# Antibody side chains at the surface of a thiamine-binding domain protein

The target is a thiamine-binding protein domain-containing protein from Actinomycetota.

Target sequence: MIRVEFTIEPFIEGRPGPHVLAAIAAVESHGLTVEFGPFASEFRADDPTVFSAVSSLISEAYGNGATHVNIHLEKVAS

Starting antibody Fv, numbered sequentially along each chain: VH: QVQLVQSGAEVKKPGASVKVSCKASGYTSSTYILNWMRQAPGQGLEWMGWIFSSNGKTTYADKFQGRVTFTLDTSISTAYMELSRLRSDDTAVYYCAREALIDYTLLIDYWGQGTLVTVSS VL: DVVMTQSPLSLPVTLGQPASISCRSSQSLLASDGNTQLHWYLQKPGQSPQLLIYLVSNRASGVPDRFSGSGSGTDFTLKISRVEAEDVGVYYCMQELQGRFTFGQGTKLEIK

A model of the two together, with the target as the first chain:
């Protein structure tokens, strides 16, 4: 099981931007739920699902105006 | 494409409240921004505010602040707009609309069919 | 709040003739990302509004090329090069600065 934390720039005050919504939709298309934390958004899945979801997240974020994608992956207990 | 189906027409007395539902069907993300608009008979469109599905954050137009509340029931893909202390000039067709991602921009694009709310003595 | 002012409010047009609708904002609609946040909607009789033009000049999917948008800053124009019967309805400009939205009063286009 891998936990993924991510942030996507630019940050748009007051509402999510197109790059954020596109990235979240990409993760959700893999059957995952994205949770919003105080510092970053996160999700968890098995290793193959995370690799696919992270690839989609990065592609959709940059395709929709992201300038930076920050990702932290952490192996966690199942 | 998402389809938005709203609840049926309502008739209310001044001072009452109304709650309009907006149910999404078809393919849809669980992460979205939903806007509410209204249109008085023979008048133009008026934006009431939006709600972000992921955390329930709302922004209300100043005119409606304190009288309007947006809520979600994600288990049935349904959003609600409640307008309190109704007056006769609240008679309007109320629309929900989702923002869509078009050409790297979020735009109000998918509209419900509208719900007529009539406020009369 | 940003005030949006349309003119004319009523626009009778002969079929096949051009039409022009003006929209003015009380402040510049240029956002910090360099986009000008001005959009046009069409509400045909008995229908919900539909997106027509976004970011001043971009036609939404399925919109014929007889529709064009232009303008900058506070002054914007929607043009129809040759009006067809299906173009009847109410046209709205809309701004969306800082996640807050304002519609113009609407311009009712009719065939005379």

All structures and binding outcomes here are computational predictions, and none has been measured.

## Around the target's Arg15

Q: What does light-chain Gly99Asp do in CDR-L3?

A: The modelled interaction is essentially unchanged. Glycine only grazes target Arg15, while aspartate rests against it and forms a salt bridge. Heavy-chain Lys57 also gains contact with target Gly14. The cost of stripping water from the new charge may offset these gains. The starting design remains the reference, the best so far and the basis for the next swap.

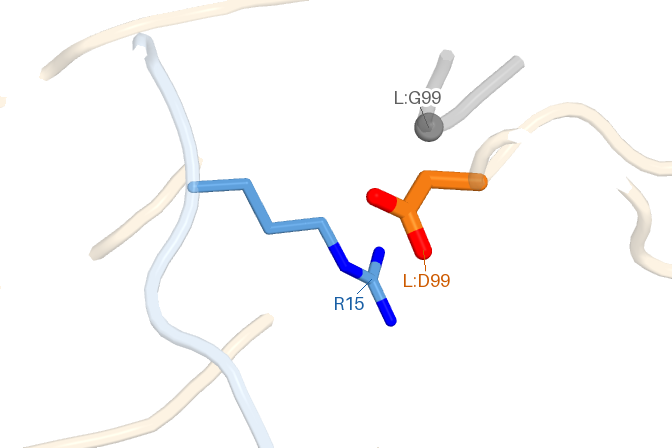
Light-chain Gly99Asp beside target Arg15, with the old residue in gray, the new one in orange and the target in blue. Throughout, dashed lines are the polar contacts of just the one model drawn; a bond that most other predictions lack is treated as absent in the text.

Q: What about heavy-chain Glu99Leu with Thr105Asp, both in CDR-H3?

A: The pair is computed to be unfavorable. In the reference, Glu99 forms a salt bridge with target Arg15, and Thr105 brushes target Pro18. The variant cannot be placed reliably, so its contacts are unknown. Leucine cannot make that bridge, but either swap could be responsible.

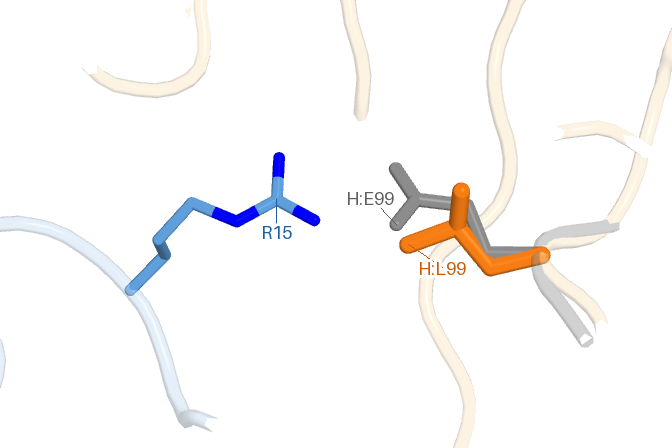
Heavy-chain Glu99Leu near target Arg15, with the variant laid onto the reference's pose.

## Across the heavy-chain loops

Q: How does heavy-chain Phe52Tyr in CDR-H2 fare alongside Leu106Ala in CDR-H3?

A: It comes out behind in the prediction. Phe52 lies against target Pro16, Leu21 and Phe36, while Leu106 covers target Gly17, Pro18 and Leu21. The variant's placement is uncertain. Adding a hydroxyl or shortening the leucine could each disturb this largely nonpolar surface.

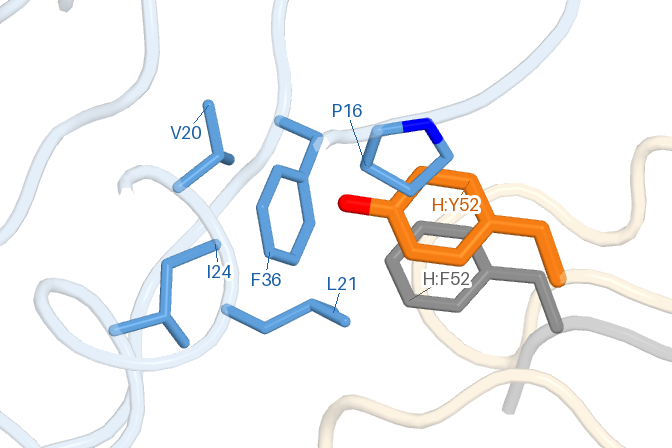
Heavy-chain Phe52Tyr with target Pro16, Val20, Leu21, Ile24 and Phe36.

Q: What follows from heavy-chain Thr31Arg in CDR-H1 plus Trp50Gln in CDR-H2?

A: The predicted effect is negative. Thr31 touches target Ile24 and hydrogen-bonds to target Glu28, and Trp50 leans on target Arg15. No dependable arrangement emerges for the variant. Arginine may be too long for threonine's spot, and glutamine lacks tryptophan's broad face, but this round cannot separate the effects.

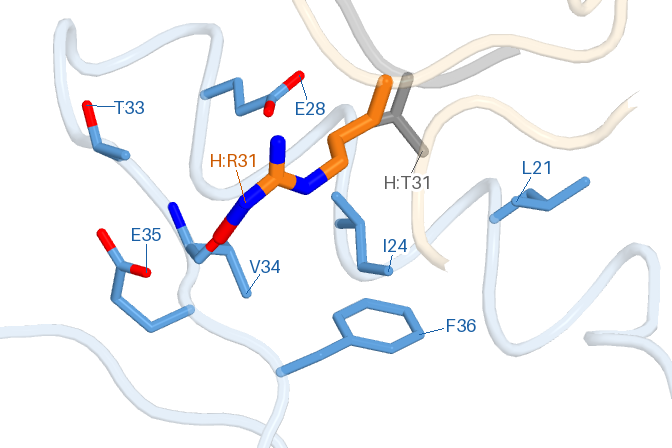
Heavy-chain Thr31Arg among target residues including Leu21, Ile24, Glu28 and Phe36.

Q: What happens with heavy-chain Glu99Tyr alone?

A: The modelled interaction gets weaker. A bulky, neutral ring replaces the carboxylate paired with target Arg15, and the new contacts cannot be established. Because this swap stands alone, it suggests that the salt bridge matters, which also fits the earlier leucine variant.

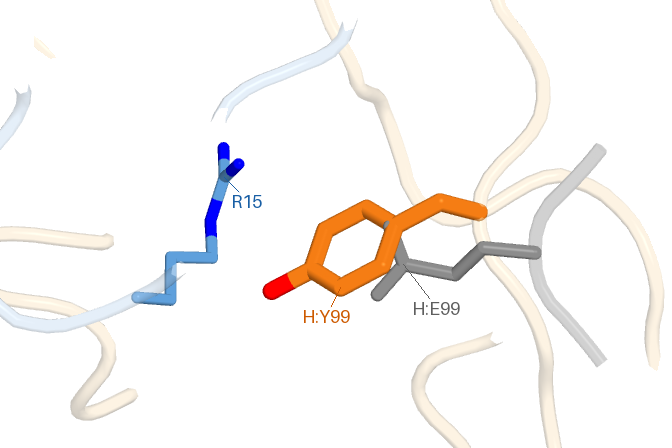
Heavy-chain Glu99Tyr next to target Arg15.

Q: And heavy-chain Phe52Tyr combined with Leu101Tyr?

A: This variant scores below the reference in the prediction. Leu101, in CDR-H3, sits against Pro18, Ala22 and Asn64 on the target's helices. Tyrosine might crowd that space, though with paired swaps and no trustworthy placement, that is only an inference. The starting design is still the reference.

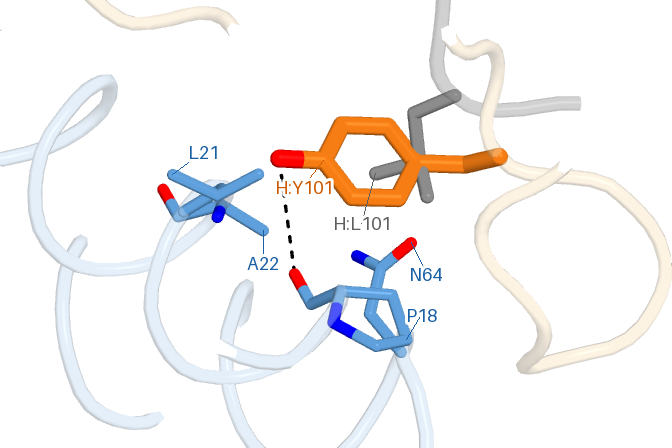
Heavy-chain Leu101Tyr with target Pro18, Leu21, Ala22 and Asn64.

## The target's helices and Phe36

Q: What does heavy-chain Tyr104Ala do in CDR-H3?

A: The modelled interaction gets stronger, and this variant becomes the reference. Tyrosine meets target Gly63 and Asn64, whereas alanine keeps only Asn64. The contacts alone do not explain the gain. Perhaps the large ring is awkward to accommodate here.

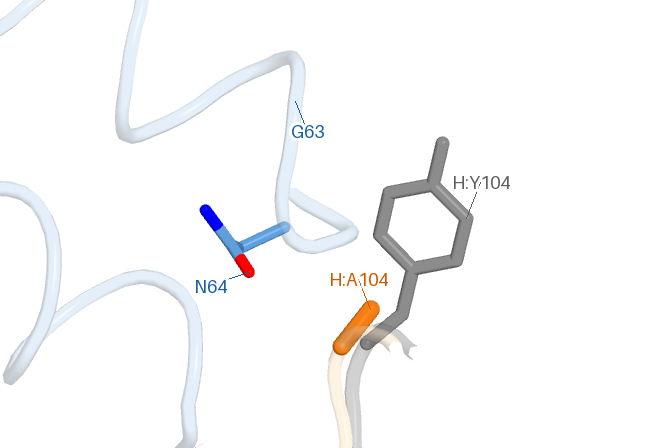
Heavy-chain Tyr104Ala beside target Gly63 and Asn64.

Q: How does heavy-chain Ser54Gly in CDR-H2 fare?

A: It is computed to be favorable and is carried forward. Serine presses against target Phe36, which glycine hardly reaches. Heavy-chain Asn55 also loses contact with that ring, while heavy-chain Thr31 gains it. Glycine's small size and backbone freedom may let the loops settle differently around the ring.

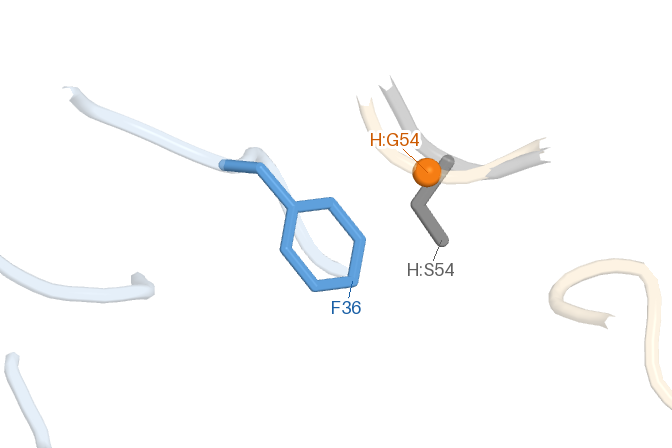
Heavy-chain Ser54Gly next to target Phe36.

Q: What about heavy-chain Ser30His in CDR-H1 together with Leu101Ile?

A: The pair comes out ahead in the prediction, and both swaps enter the reference. His30 keeps the backbone hydrogen bond to target Glu28 but loses the one from serine's side chain. Ile101 retains the contacts with target Pro18 and Ala22 and adds target Leu21. Isoleucine's branching may suit this nonpolar patch, although neither swap can be credited alone.

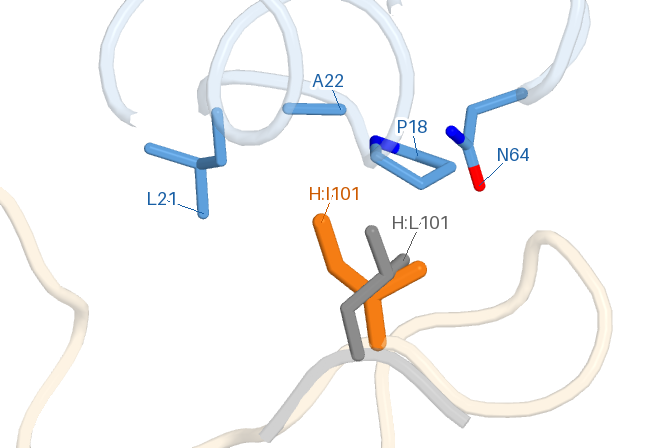
Heavy-chain Leu101Ile with target Pro18, Leu21, Ala22 and Asn64.

## Along CDR-H3

Q: What comes of heavy-chain Glu99Val with Ala104Gln?

A: The predicted effect is strongly negative. The reference pairs Glu99 with target Arg15 and sets Ala104 against target Asn64, while the variant has no reliable placement. Valine cannot form the salt bridge, echoing the other replacements of this glutamate, but the longer glutamine may also contribute.

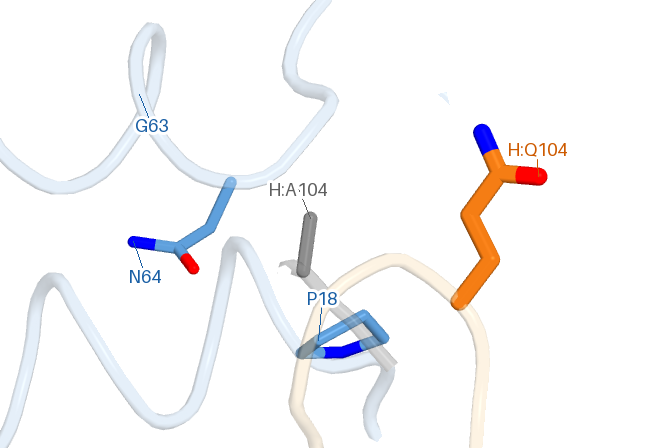
Heavy-chain Ala104Gln near target Pro18, Gly63 and Asn64, with the variant laid onto the reference's pose.

Q: How does heavy-chain Ile101Gln compare?

A: It scores far below the reference in the prediction. Isoleucine nestles against target Pro18, Leu21 and Ala22, whereas glutamine merely skims these and Asn64. A polar amide is probably a poor substitute for branched hydrocarbon on this patch.

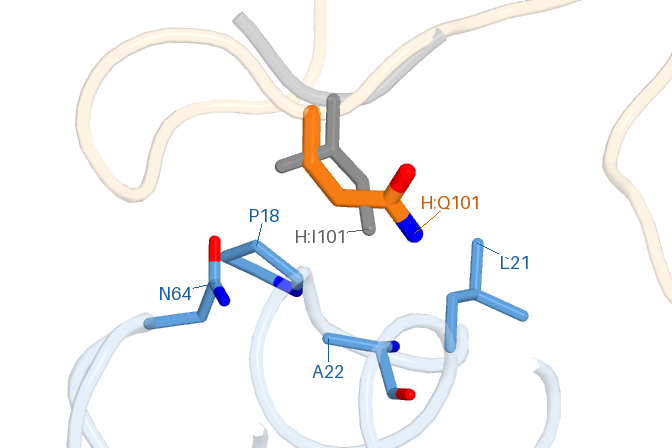
Heavy-chain Ile101Gln with target Pro18, Leu21, Ala22 and Asn64.

## The surface around the target's Leu21

Q: What does heavy-chain Phe52Tyr do by itself?

A: The prediction is about level, so the reference keeps phenylalanine. Phe52 contacts target Pro16, Leu21 and Phe36, while tyrosine retains only Pro16. Why this costs so little is unclear from the contacts. The result points toward the partner swaps in the earlier Phe52Tyr rounds, though those used a different reference.

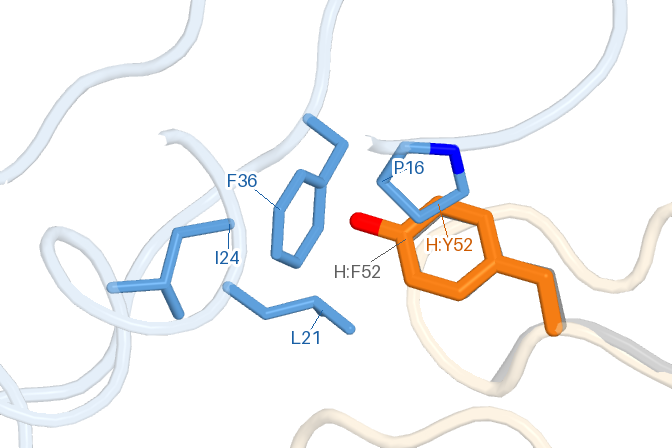
Heavy-chain Phe52Tyr with target Pro16, Leu21, Ile24 and Phe36.

Q: What happens with heavy-chain Ile101Phe?

A: The modelled interaction gets much weaker. Both side chains meet target Pro18, Leu21 and Ala22, so the contact partners offer no explanation. Shape is a plausible cause: a rigid ring may fit less comfortably than a branched chain, in keeping with the earlier tyrosine variant at this position.

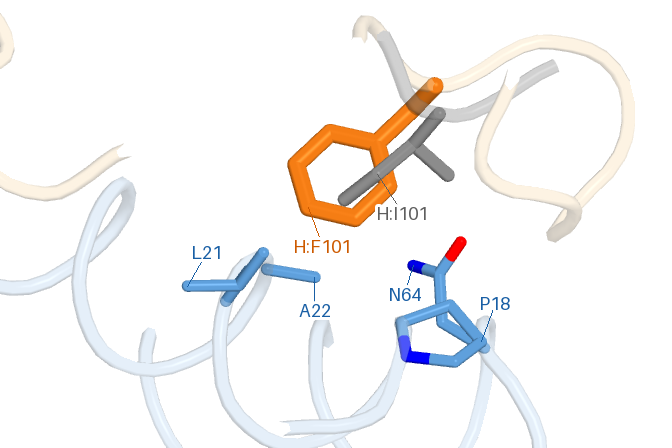
Heavy-chain Ile101Phe with target Pro18, Leu21, Ala22 and Asn64.

Q: And heavy-chain Leu106Gly?

A: It comes out far behind in the prediction. Leucine spans target Gly17, Pro18 and Leu21, but glycine leaves only a faint touch on Pro18. Lost nonpolar coverage is the likely reason, and it could also explain the round containing Leu106Ala.

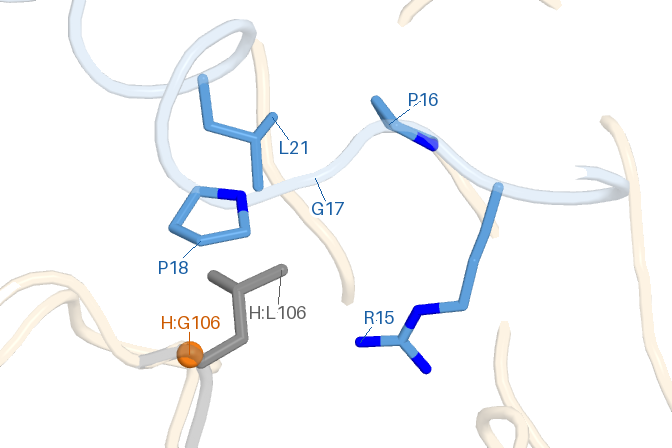
Heavy-chain Leu106Gly with target Arg15, Pro16, Gly17, Pro18 and Leu21.

Q: What does heavy-chain Ile33Asp do in CDR-H1?

A: It is computed to be highly unfavorable. Isoleucine fits against target Arg15, Pro16 and Leu21, and aspartate trades that packing for a salt bridge to Arg15. The bridge apparently cannot repay the loss, perhaps because it puts a charge beside nonpolar residues.

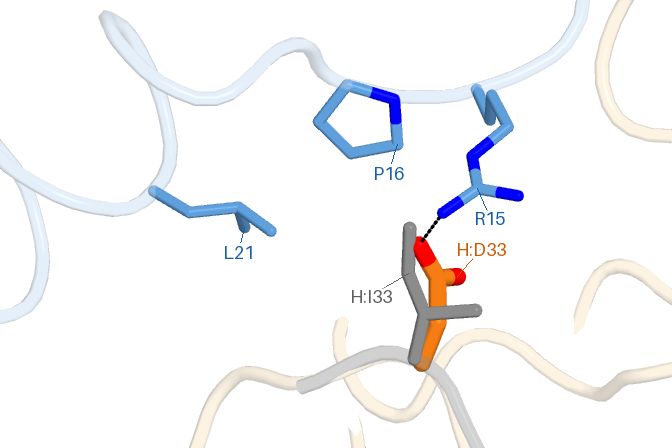
Heavy-chain Ile33Asp with target Arg15, Pro16 and Leu21.

## The whole interface

The best design overall carries heavy-chain Ser30His, Ser54Gly, Leu101Ile and Tyr104Ala, with the light chain unchanged. It scores far above the start in the prediction, and its interface is modelled with confidence.

Final design: VH: QVQLVQSGAEVKKPGASVKVSCKASGYTSHTYILNWMRQAPGQGLEWMGWIFSGNGKTTYADKFQGRVTFTLDTSISTAYMELSRLRSDDTAVYYCAREAIIDATLLIDYWGQGTLVTVSS VL: DVVMTQSPLSLPVTLGQPASISCRSSQSLLASDGNTQLHWYLQKPGQSPQLLIYLVSNRASGVPDRFSGSGSGTDFTLKISRVEAEDVGVYYCMQELQGRFTFGQGTKLEIK

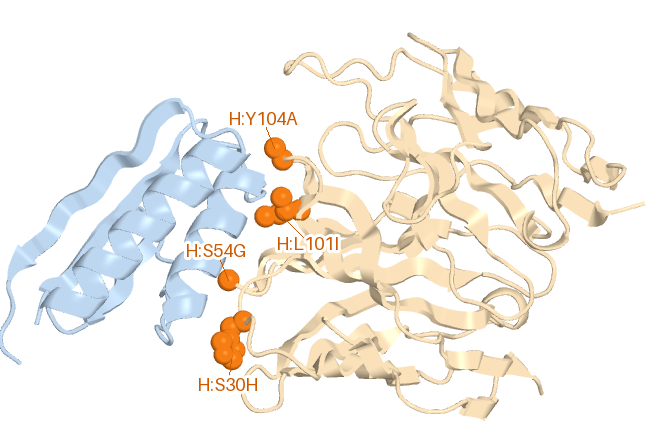
The final complex, with the target in pale blue, the binder in pale orange and side chains that differ from the start as orange spheres.

The predictions favor a binder that covers the target's Pro16, Pro18, Leu21 and Ala22 with branched nonpolar side chains, here heavy-chain Ile33, Ile101 and Leu106. Beside them, heavy-chain position 52 accepts either phenylalanine or tyrosine. Target Arg15 is best served by the negative charge of heavy-chain Glu99, with Trp50 alongside, while heavy-chain Thr31 and the backbone of His30 hydrogen-bond to target Glu28. The individual importance of heavy-chain positions 30, 31 and 50 remains open, since they change only in paired swaps. Small residues are favored at heavy-chain positions 54 and 104.

On the heavy chain, the predictions argue against removing the charge at 99, placing glutamine or an aromatic ring at 101, and stripping the side chain from 106. Extra salt bridges to target Arg15 bring no predicted reward: the one from light-chain position 99 changes little, and the one that replaces nonpolar packing at heavy-chain position 33 comes with a large loss.